Mutating a nanobody against a nuclear transport factor 2 family protein

Target, from Gammaproteobacteria and possibly a single domain: MKSGMFEPTKEQQQEIYDWFAKYDELTKAFKFEAMADRGLFPMYVITDDSTGNGVTRTWSRNDFITSMKSAMENTPEDIEYNMTRTPYMINANVAIVLTEWRPQKDSDEGALKYADVLLKENGDWRFQTMIQGGWGDFL

Starting nanobody: QVQLQESGGGLVQPGGSLRLSCAASGFTFNRVGMRWYRQAPGEEREFVAFIDSSGSTTNYADSVKGRFTISRDNGKNTLYLQMNSLKPEDTAVYFCVAEGIQALMSWGQGTQVTVSS

This is the structural model for those sequences.
Amino acid sequence: MKSGMFEPTKEQQQEIYDWFAKYDELTKAFKFEAMADRGLFPMYVITDDSTGNGVTRTWSRNDFITSMKSAMENTPEDIEYNMTRTPYMINANVAIVLTEWRPQKDSDEGALKYADVLLKENGDWRFQTMIQGGWGDFL
Amino acid sequence: QVQLQESGGGLVQPGGSLRLSCAASGFTFNRVGMRWYRQAPGEEREFVAFIDSSGSTTNYADSVKGRFTISRDNGKNTLYLQMNSLKPEDTAVYFCVAEGIQALMSWGQGTQVTVSS
């Protein structure tokens, strides 16, 4: 380490990967209450609107659950998620995680990206902010 | 809530053409990427095509490149799939798919395309 900048250990990074692996299992199983337990409320949503302006909103726990249910309408039970996550840990307790999602493994065709801010609360990671474009007119 | 309604499917002879439409509401259509997927009987759902929010970037599965064209009309909140040179292998239910939060995708009910043998 050549500077005073925080450098996470492999174990600290693995903690984030494992946390998301468990969250993804909840998502695949449509466990919306359990997904919400992984959040801090009010949760911040950062997005943009149809005019091209950035938008920030807050979600209650119920807003989160309602939005996730709506976003997963008619989702097939056995959809494969091809996701790559890159954690950028500010320190041991604060992380920004970039997710790259691909409809086809090993191809960027049709891919997208989004980000999340995670904070530790009482030793447990929680979503504090969700970042993805295109939801501002809907929020 | 997100609403996606596909139409334009039907029976067509090999070599023929069809144009699918998907009417969308309940989200900011012009700010999200849209996709077509398809599912043949007994098969997994397969990616067909992608178009970004502005319509400037498109991607296609190799099996349909050069034959299918995805497009969108952001003024009408409508997604399209122009399918040319249809083959029996293109027989499937075709689904309109909208990007959601954390890549949780919203799916339409699908429209049947049958290329007669």
């Amino acid at each position: 380490m050549k500077s005073g900048m925080f450098e996470p250990t492999k174990e600290q990074q693995q903690e984030i990967y494992d946390w998301f692996a468990k969250y993804d299992e909840l998502t695949k199983a449509f466990k919306f209450e359990a997904m919400a337990d992984r959040g801090l409320f009010p949760m911040y949503v950062i997005t943009d609107d149809s005019t091209g302006n950035g938008v920030t909103r807050t979600w209650s726990r119920n807003d989160f659950i309602t939005s996730m249910k709506s976003a997963m309408e008619n989702t097939p039970e056995d959809i494969e998620y091809n996701m790559t996550r890159t954690p950028y840990m500010i320190n041991a307790n604060v992380a920004i995680v970039l997710t790259e999602w691909r409809p086809q493994k090993d191809s960027d065709e049709g891919a997208l990206k989004y980000a999340d801010v995670l904070l530790k609360e009482n030793g447990d990671w929680r979503f504090q902010t969700m970042i993805q474009g295109g939801w501002g007119d809907f929020l | 809530q997100v609403q996606l309604q596909e139409s334009g499917g039907g029976l067509v002879q090999p070599g023929g053409s069809l144009r699918l439409s998907c009417a969308a509401s309940g989200f900011t259509f012009n700010r999200v990427g849209m996709r077509w997927y398809r599912q043949a009987p007994g098969e997994e759902r397969e990616f067909v095509a992608f178009i970004d929010s502005s319509g400037s970037t498109t991607n296609y599965a190799d099996s349909v490149k050069g034959r299918f064209t995805i497009s969108r009309d952001n003024g009408k909140n409508t997604l399209y799939l122009q399918m040319n040179s249809l083959k029996p292998e293109d027989t499937a239910v075709y689904f309109c798919v909208a990007e959601g939060i954390q890549a949780l995708m919203s799916w339409g009910q699908g429209t049947q395309v049958t290329v007669s043998s």

The site combines the target's helical residues T27, M68, A71 and M72, strand residues such as M83, W101, Y114 and D116, and loops carrying E109, W135 and D137. The nanobody binder reaches it chiefly through CDR3, with help from CDR1, CDR2 and the framework. Both chains are numbered sequentially, without an antibody numbering scheme. All structures and binding changes here are computed, and none is measured. Mutations are always in the binder, and each step modifies the current lead, initially the starting sequence.

Step 1. With I101->L/L104->F in CDR3, the predicted complex is about as tight as the current lead's. L101 keeps isoleucine's contacts with target W59, M68 and W135 and adds S67 and A71. F104 extends beyond target M68 and M72 to T27 and A71. Hydrogen bonds from binder V2 and Q102 are lost, perhaps offsetting the extra packing. The lead is unchanged.

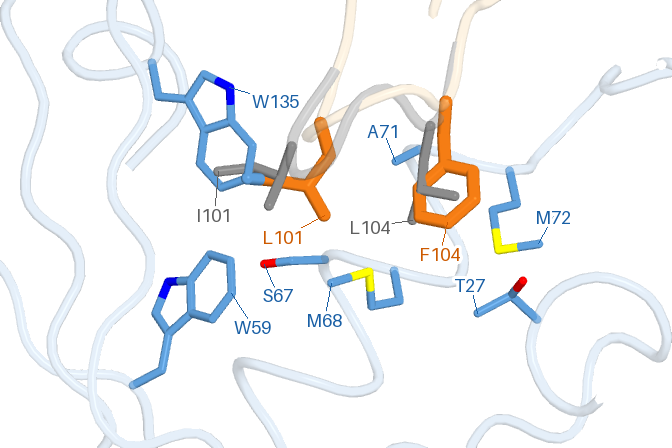
I101->L/L104->F near target M68, A71 and W135, with old side chains gray, new ones orange and target residues blue. Throughout, dashed lines are the polar contacts of just the one model drawn; some don't hold up in repeat predictions, and the text doesn't count them.

Step 2. The sequence containing Q102->V/A103->W is predicted to bind far more loosely. Binder Q102 hydrogen-bonds through its side chain to target Y23 and D116, which valine cannot do. V102 shifts to target W59 and M68, while W103 abandons alanine's contacts with target W101 and L112 and takes up M130 and Q132. The loop appears displaced, and the pair is dropped.

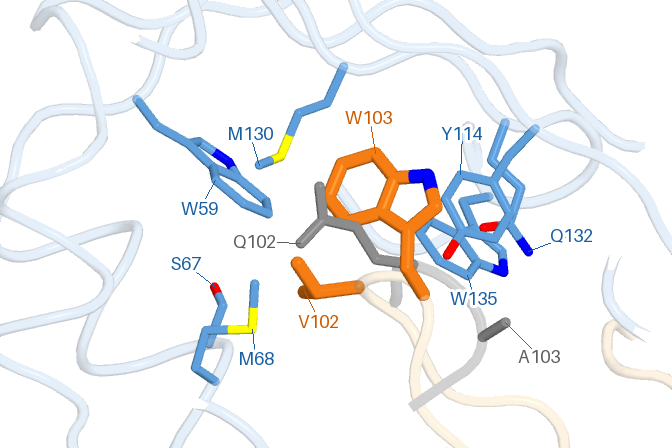
Q102->V/A103->W near target W59, Y114 and M130, with the old binder laid onto the new pose.

Step 3. Introduced into CDR1 and CDR2 respectively, R31->E/N59->L produces a large predicted loss in binding. Binder R31 originally hydrogen-bonds to the backbone of target D49 and S50, and binder N59 to target E109 and G110. The mutant cannot be placed reliably, so its contacts offer no explanation. An acid beside D49 and a leucine lacking a polar side chain are both plausible liabilities. Neither is kept.

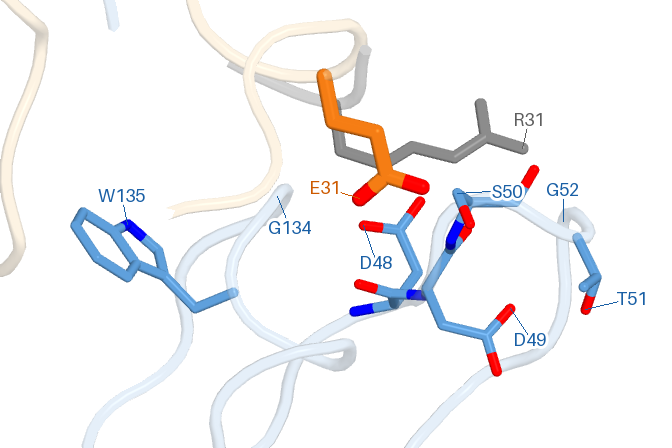
R31->E beside target D48, D49 and S50.

Step 4. With I101->L/A103->I, affinity is expected to increase. L101 again adds target S67 and A71. I103 gives up alanine's contact with target L112 but retains W101 and Y114 and reaches T27, Y81 and M83, suggesting that it fills spare hydrophobic space. Since L101 brings no net gain in step 1, isoleucine is the likelier contributor, though it is not tested alone. This becomes the current lead.

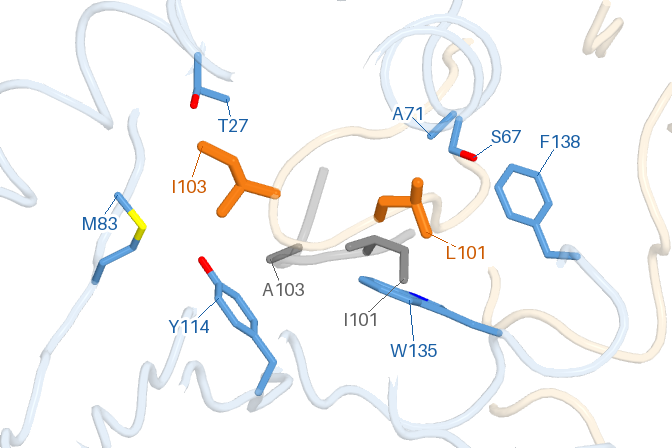
I101->L/A103->I among target T27, A71, M83 and Y114.

Step 5. Predicted binding with R31->S/G100->L/L101->V worsens sharply. Serine loses the salt bridge that binder R31 makes to target D137 in this lead. L100 gains target A71, but the shorter V101 no longer reaches W59 or S67. Reduced reach and the loss of a flexible CDR3 glycine may both matter. The lead stands.

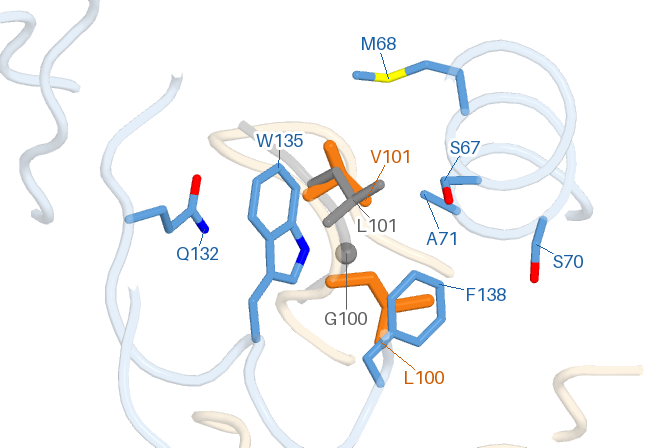
L101->V/G100->L near target S67, A71 and W135.

Step 6. The complex bearing I103->G/L104->F is likely looser than with the current lead. Glycine gives up isoleucine's packing against target Y81, M83, W101 and their neighbors, making only a backbone hydrogen bond to Q132. F104 retains most of leucine's contacts and is tolerated in step 1, so suspicion falls on the emptied space at 103. Both mutations are discarded.

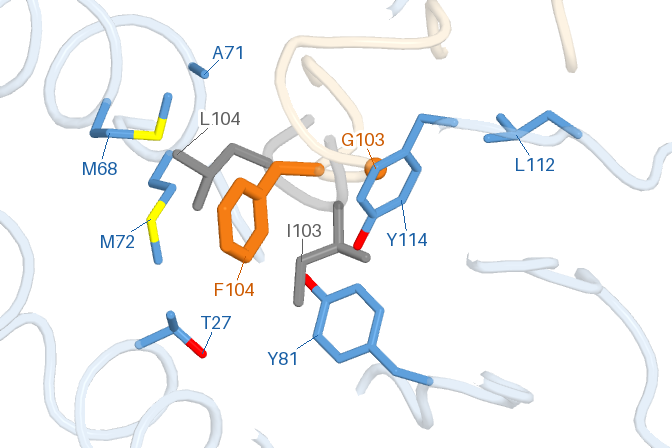
L104->F/I103->G near target M68, M72, Y81 and Y114.

Step 7. The sequence containing V32->R/Q102->R is predicted to bind more tightly. In CDR1, R32 meets target F138, where valine has no consistent partner. R102 preserves glutamine's packing against target Y114, M130 and W135, turns the D116 hydrogen bond into a salt bridge, and hydrogen-bonds to Q132 and the A115 backbone. A long side chain with a charged tip seems suited to an acid flanked by nonpolar groups. Both arginines enter the lead, their contributions unresolved.

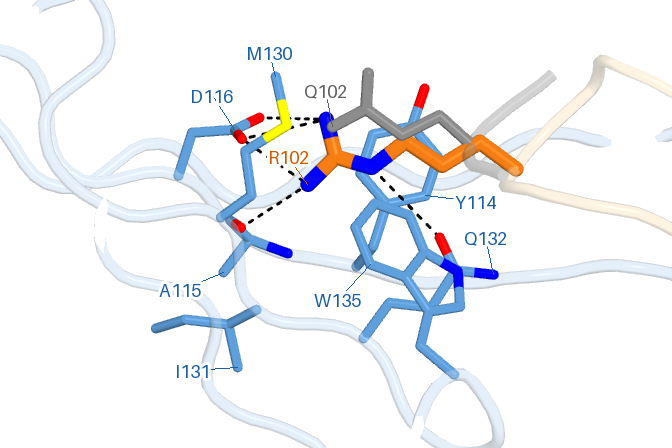
Q102->R beside target Y114, D116 and Q132.

Step 8. Introduced into the current lead, G100->Y/R102->I/M105->N produces a large predicted loss. Y100 settles against target A71 and F138, which glycine only grazes. However, I102 cannot pair with target D116, and N105 loses methionine's contact with target W101 and its backbone hydrogen bond to T75. The added ring apparently cannot compensate, and the set is rejected.

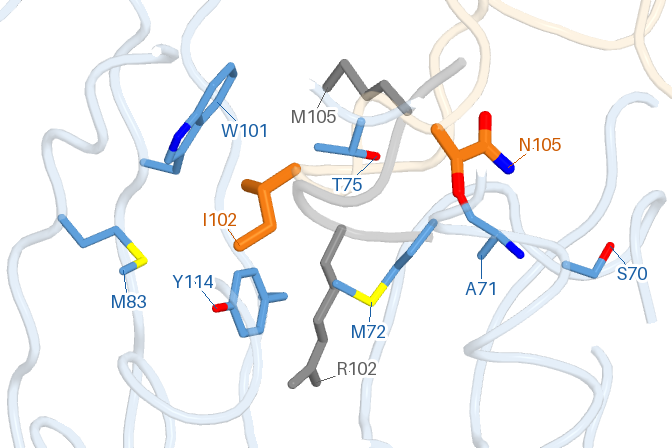
R102->I/M105->N near target T75, W101 and Y114.

Step 9. With I103->T/L104->Q, affinity will probably decrease. T103 retains target M83 and W101 but loses T27 and Y81. Q104 keeps target M72 and gains A71, but leaves T27 and M68. Both mutations bring polar groups to largely nonpolar surfaces, where shedding water is presumably poorly repaid. The lead is retained.

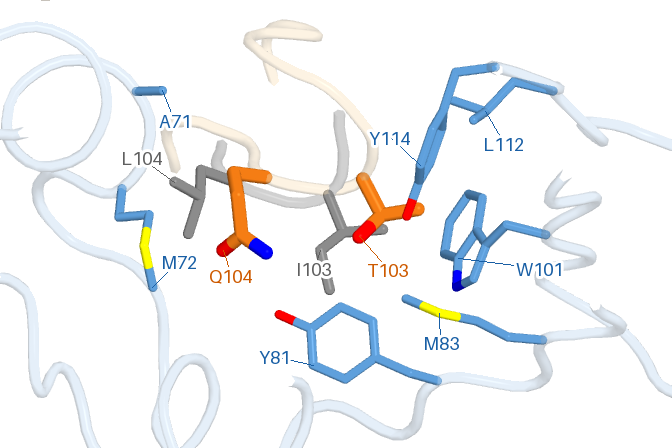
L104->Q/I103->T near target M72, Y81 and M83.

Step 10. Modelled binding with G100->M/L101->K worsens. M100 makes a firmer contact with target A71 than glycine does. K101 hydrogen-bonds to target S67 and touches W59, but loses leucine's contacts with M68 and F138. Its charge has no acidic partner here, which may be costly. Neither mutation is carried forward.

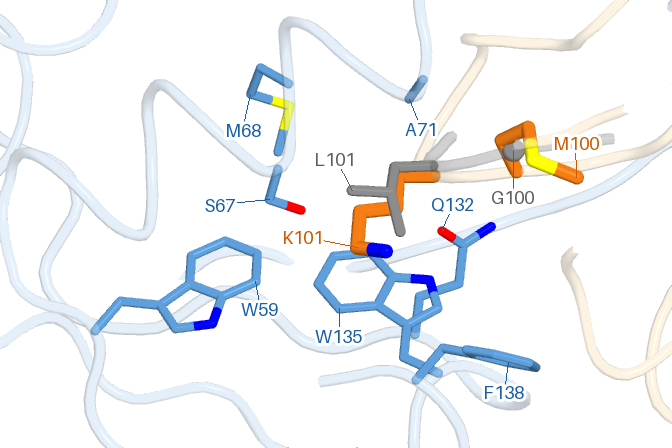
L101->K/G100->M near target S67, M68 and F138.

Step 11. The complex bearing R102->K/S106->V is likely much looser. Lysine preserves the salt bridge to target D116 but loses W135 and the hydrogen bond to A115. At the end of CDR3, V106 merely brushes target A71, whereas serine contacts M72 and hydrogen-bonds to the E73 backbone. Keeping the charge at 102 does not protect this pair, which is dropped.

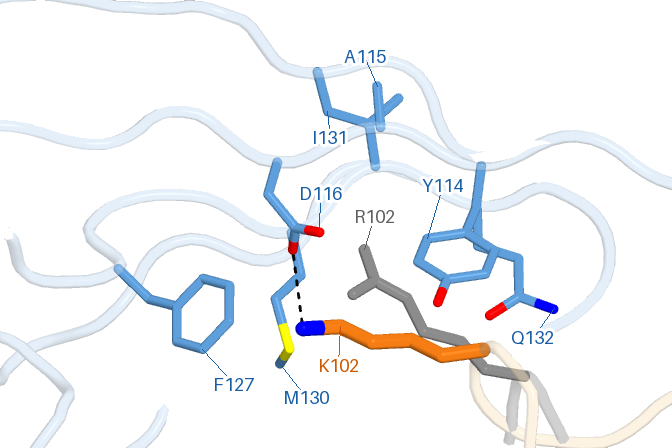
R102->K beside target Y114, A115 and D116.

Step 12. The sequence containing R102->Y/I103->V is predicted to bind far more loosely. Tyrosine still lies against target Y114, M130 and W135, but offers D116 a neutral hydrogen bond in place of a salt bridge. V103 keeps isoleucine's partners except target T27. Lost charge and reduced filling may contribute, although these modest contact changes hardly explain so large a decline. The lead stands.

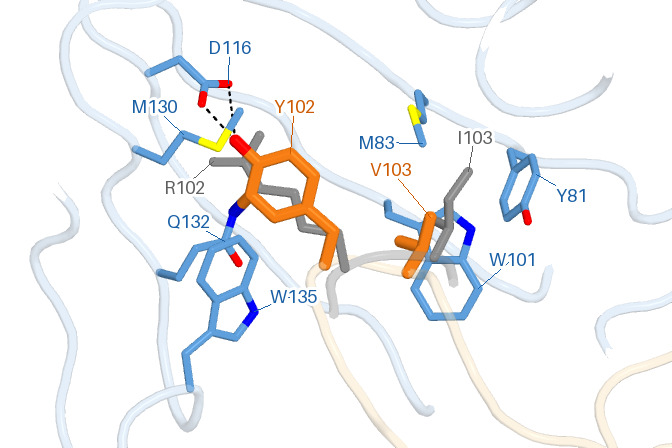
R102->Y/I103->V near target Y81, M83 and D116.

Step 13. Introduced into the current lead, R31->G/E99->N/L104->W produces a predicted gain. W104 keeps leucine's contacts with target T27, M68 and M72 and adds A71 and T75, so its broad ring may cover this patch better. G31 surrenders the salt bridge to target D137, which thus appears dispensable. N99 has no lasting contact, and the glutamate it replaces is only marginally engaged. No mutation is isolated, and all three join the lead.

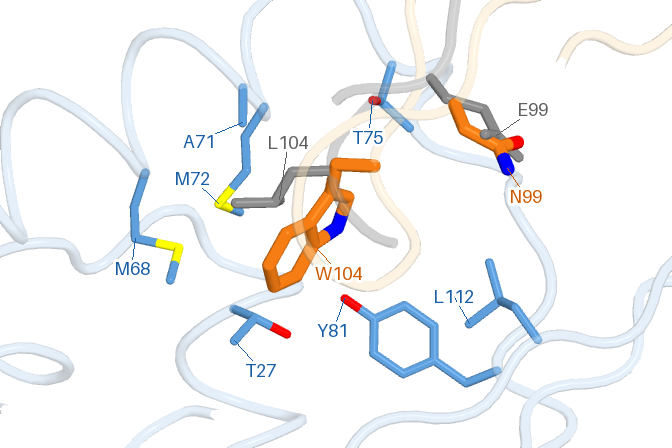
L104->W/E99->N with target M68, M72, T75 and L112.

Step 14. With R102->Q/I103->G/W104->M, affinity is expected to fall steeply. Q102 reduces the target D116 salt bridge to a hydrogen bond and loses W135. G103 only skims the hydrophobic surface that isoleucine occupies, and M104 loses target T75. Adjacent anchors seem to weaken together, and the set is discarded.

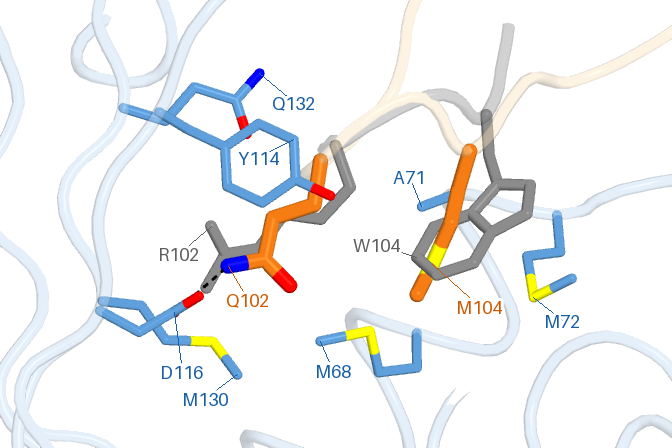
R102->Q/W104->M near target M68, M72 and D116.

Step 15. Predicted binding with W104->L/M105->S worsens greatly. Leucine trades target T75 for F30 and keeps tryptophan's other partners. S105 preserves the backbone hydrogen bond to target T75 but loses methionine's packing against W101. Because leucine serves in earlier leads, the size of the loss suggests a role for methionine as well. The lead is unchanged.

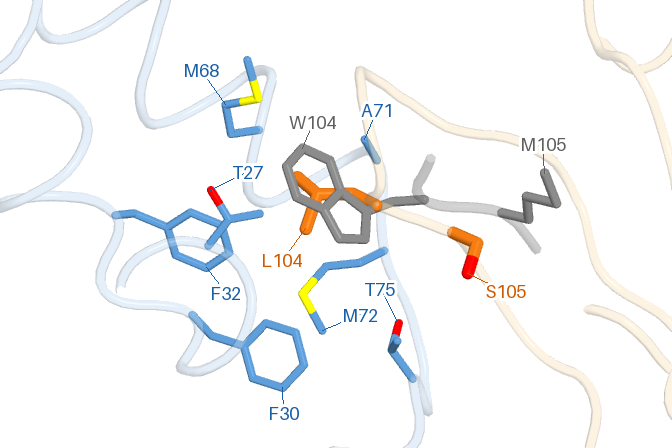
W104->L/M105->S near target F30, M72 and T75.

Step 16. The complex bearing G100->Y/R102->K/M105->I is likely much looser. The mutations replace a lightly engaged glycine, the arginine paired with target D116, and the methionine against target W101. No dependable pose emerges, so the loss cannot be traced to particular contacts. The set is rejected.

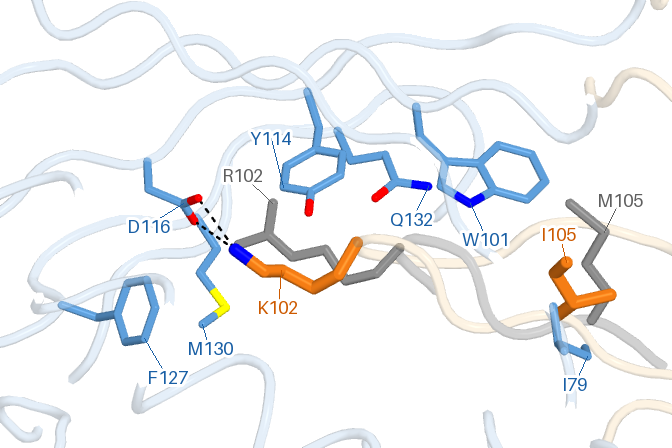
R102->K/M105->I near target W101, Y114 and D116.

The best design is the lead from step 13, carrying R31->G/V32->R/E99->N/I101->L/Q102->R/A103->I/L104->W. It is predicted to bind far better than the start, with a confidently modelled interface.

Final nanobody: QVQLQESGGGLVQPGGSLRLSCAASGFTFNGRGMRWYRQAPGEEREFVAFIDSSGSTTNYADSVKGRFTISRDNGKNTLYLQMNSLKPEDTAVYFCVANGLRIWMSWGQGTQVTVSS

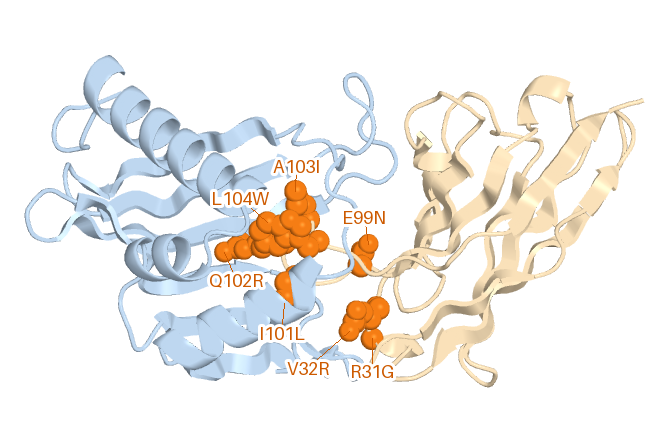
The whole final complex, with the target pale blue, the binder pale orange and side chains differing from the start as orange spheres.

For this target, the predictions favor an interface carried by binder positions 101 to 105: leucine at 101 against target A71 and W135, arginine at 102 paired with D116, isoleucine at 103 against Y81, M83 and W101, tryptophan at 104 across M68 and M72, and methionine at 105 against W101. Binder R32 supports this core at target F138, as do binder F47, N59 and K65 around target E109 and G110. The predictions disfavor replacing binder G100 with a large residue, exchanging R102 even for lysine, shrinking I103, and making the hydrophobic positions polar. Because the mutations are tested in groups, each individual preference remains an inference.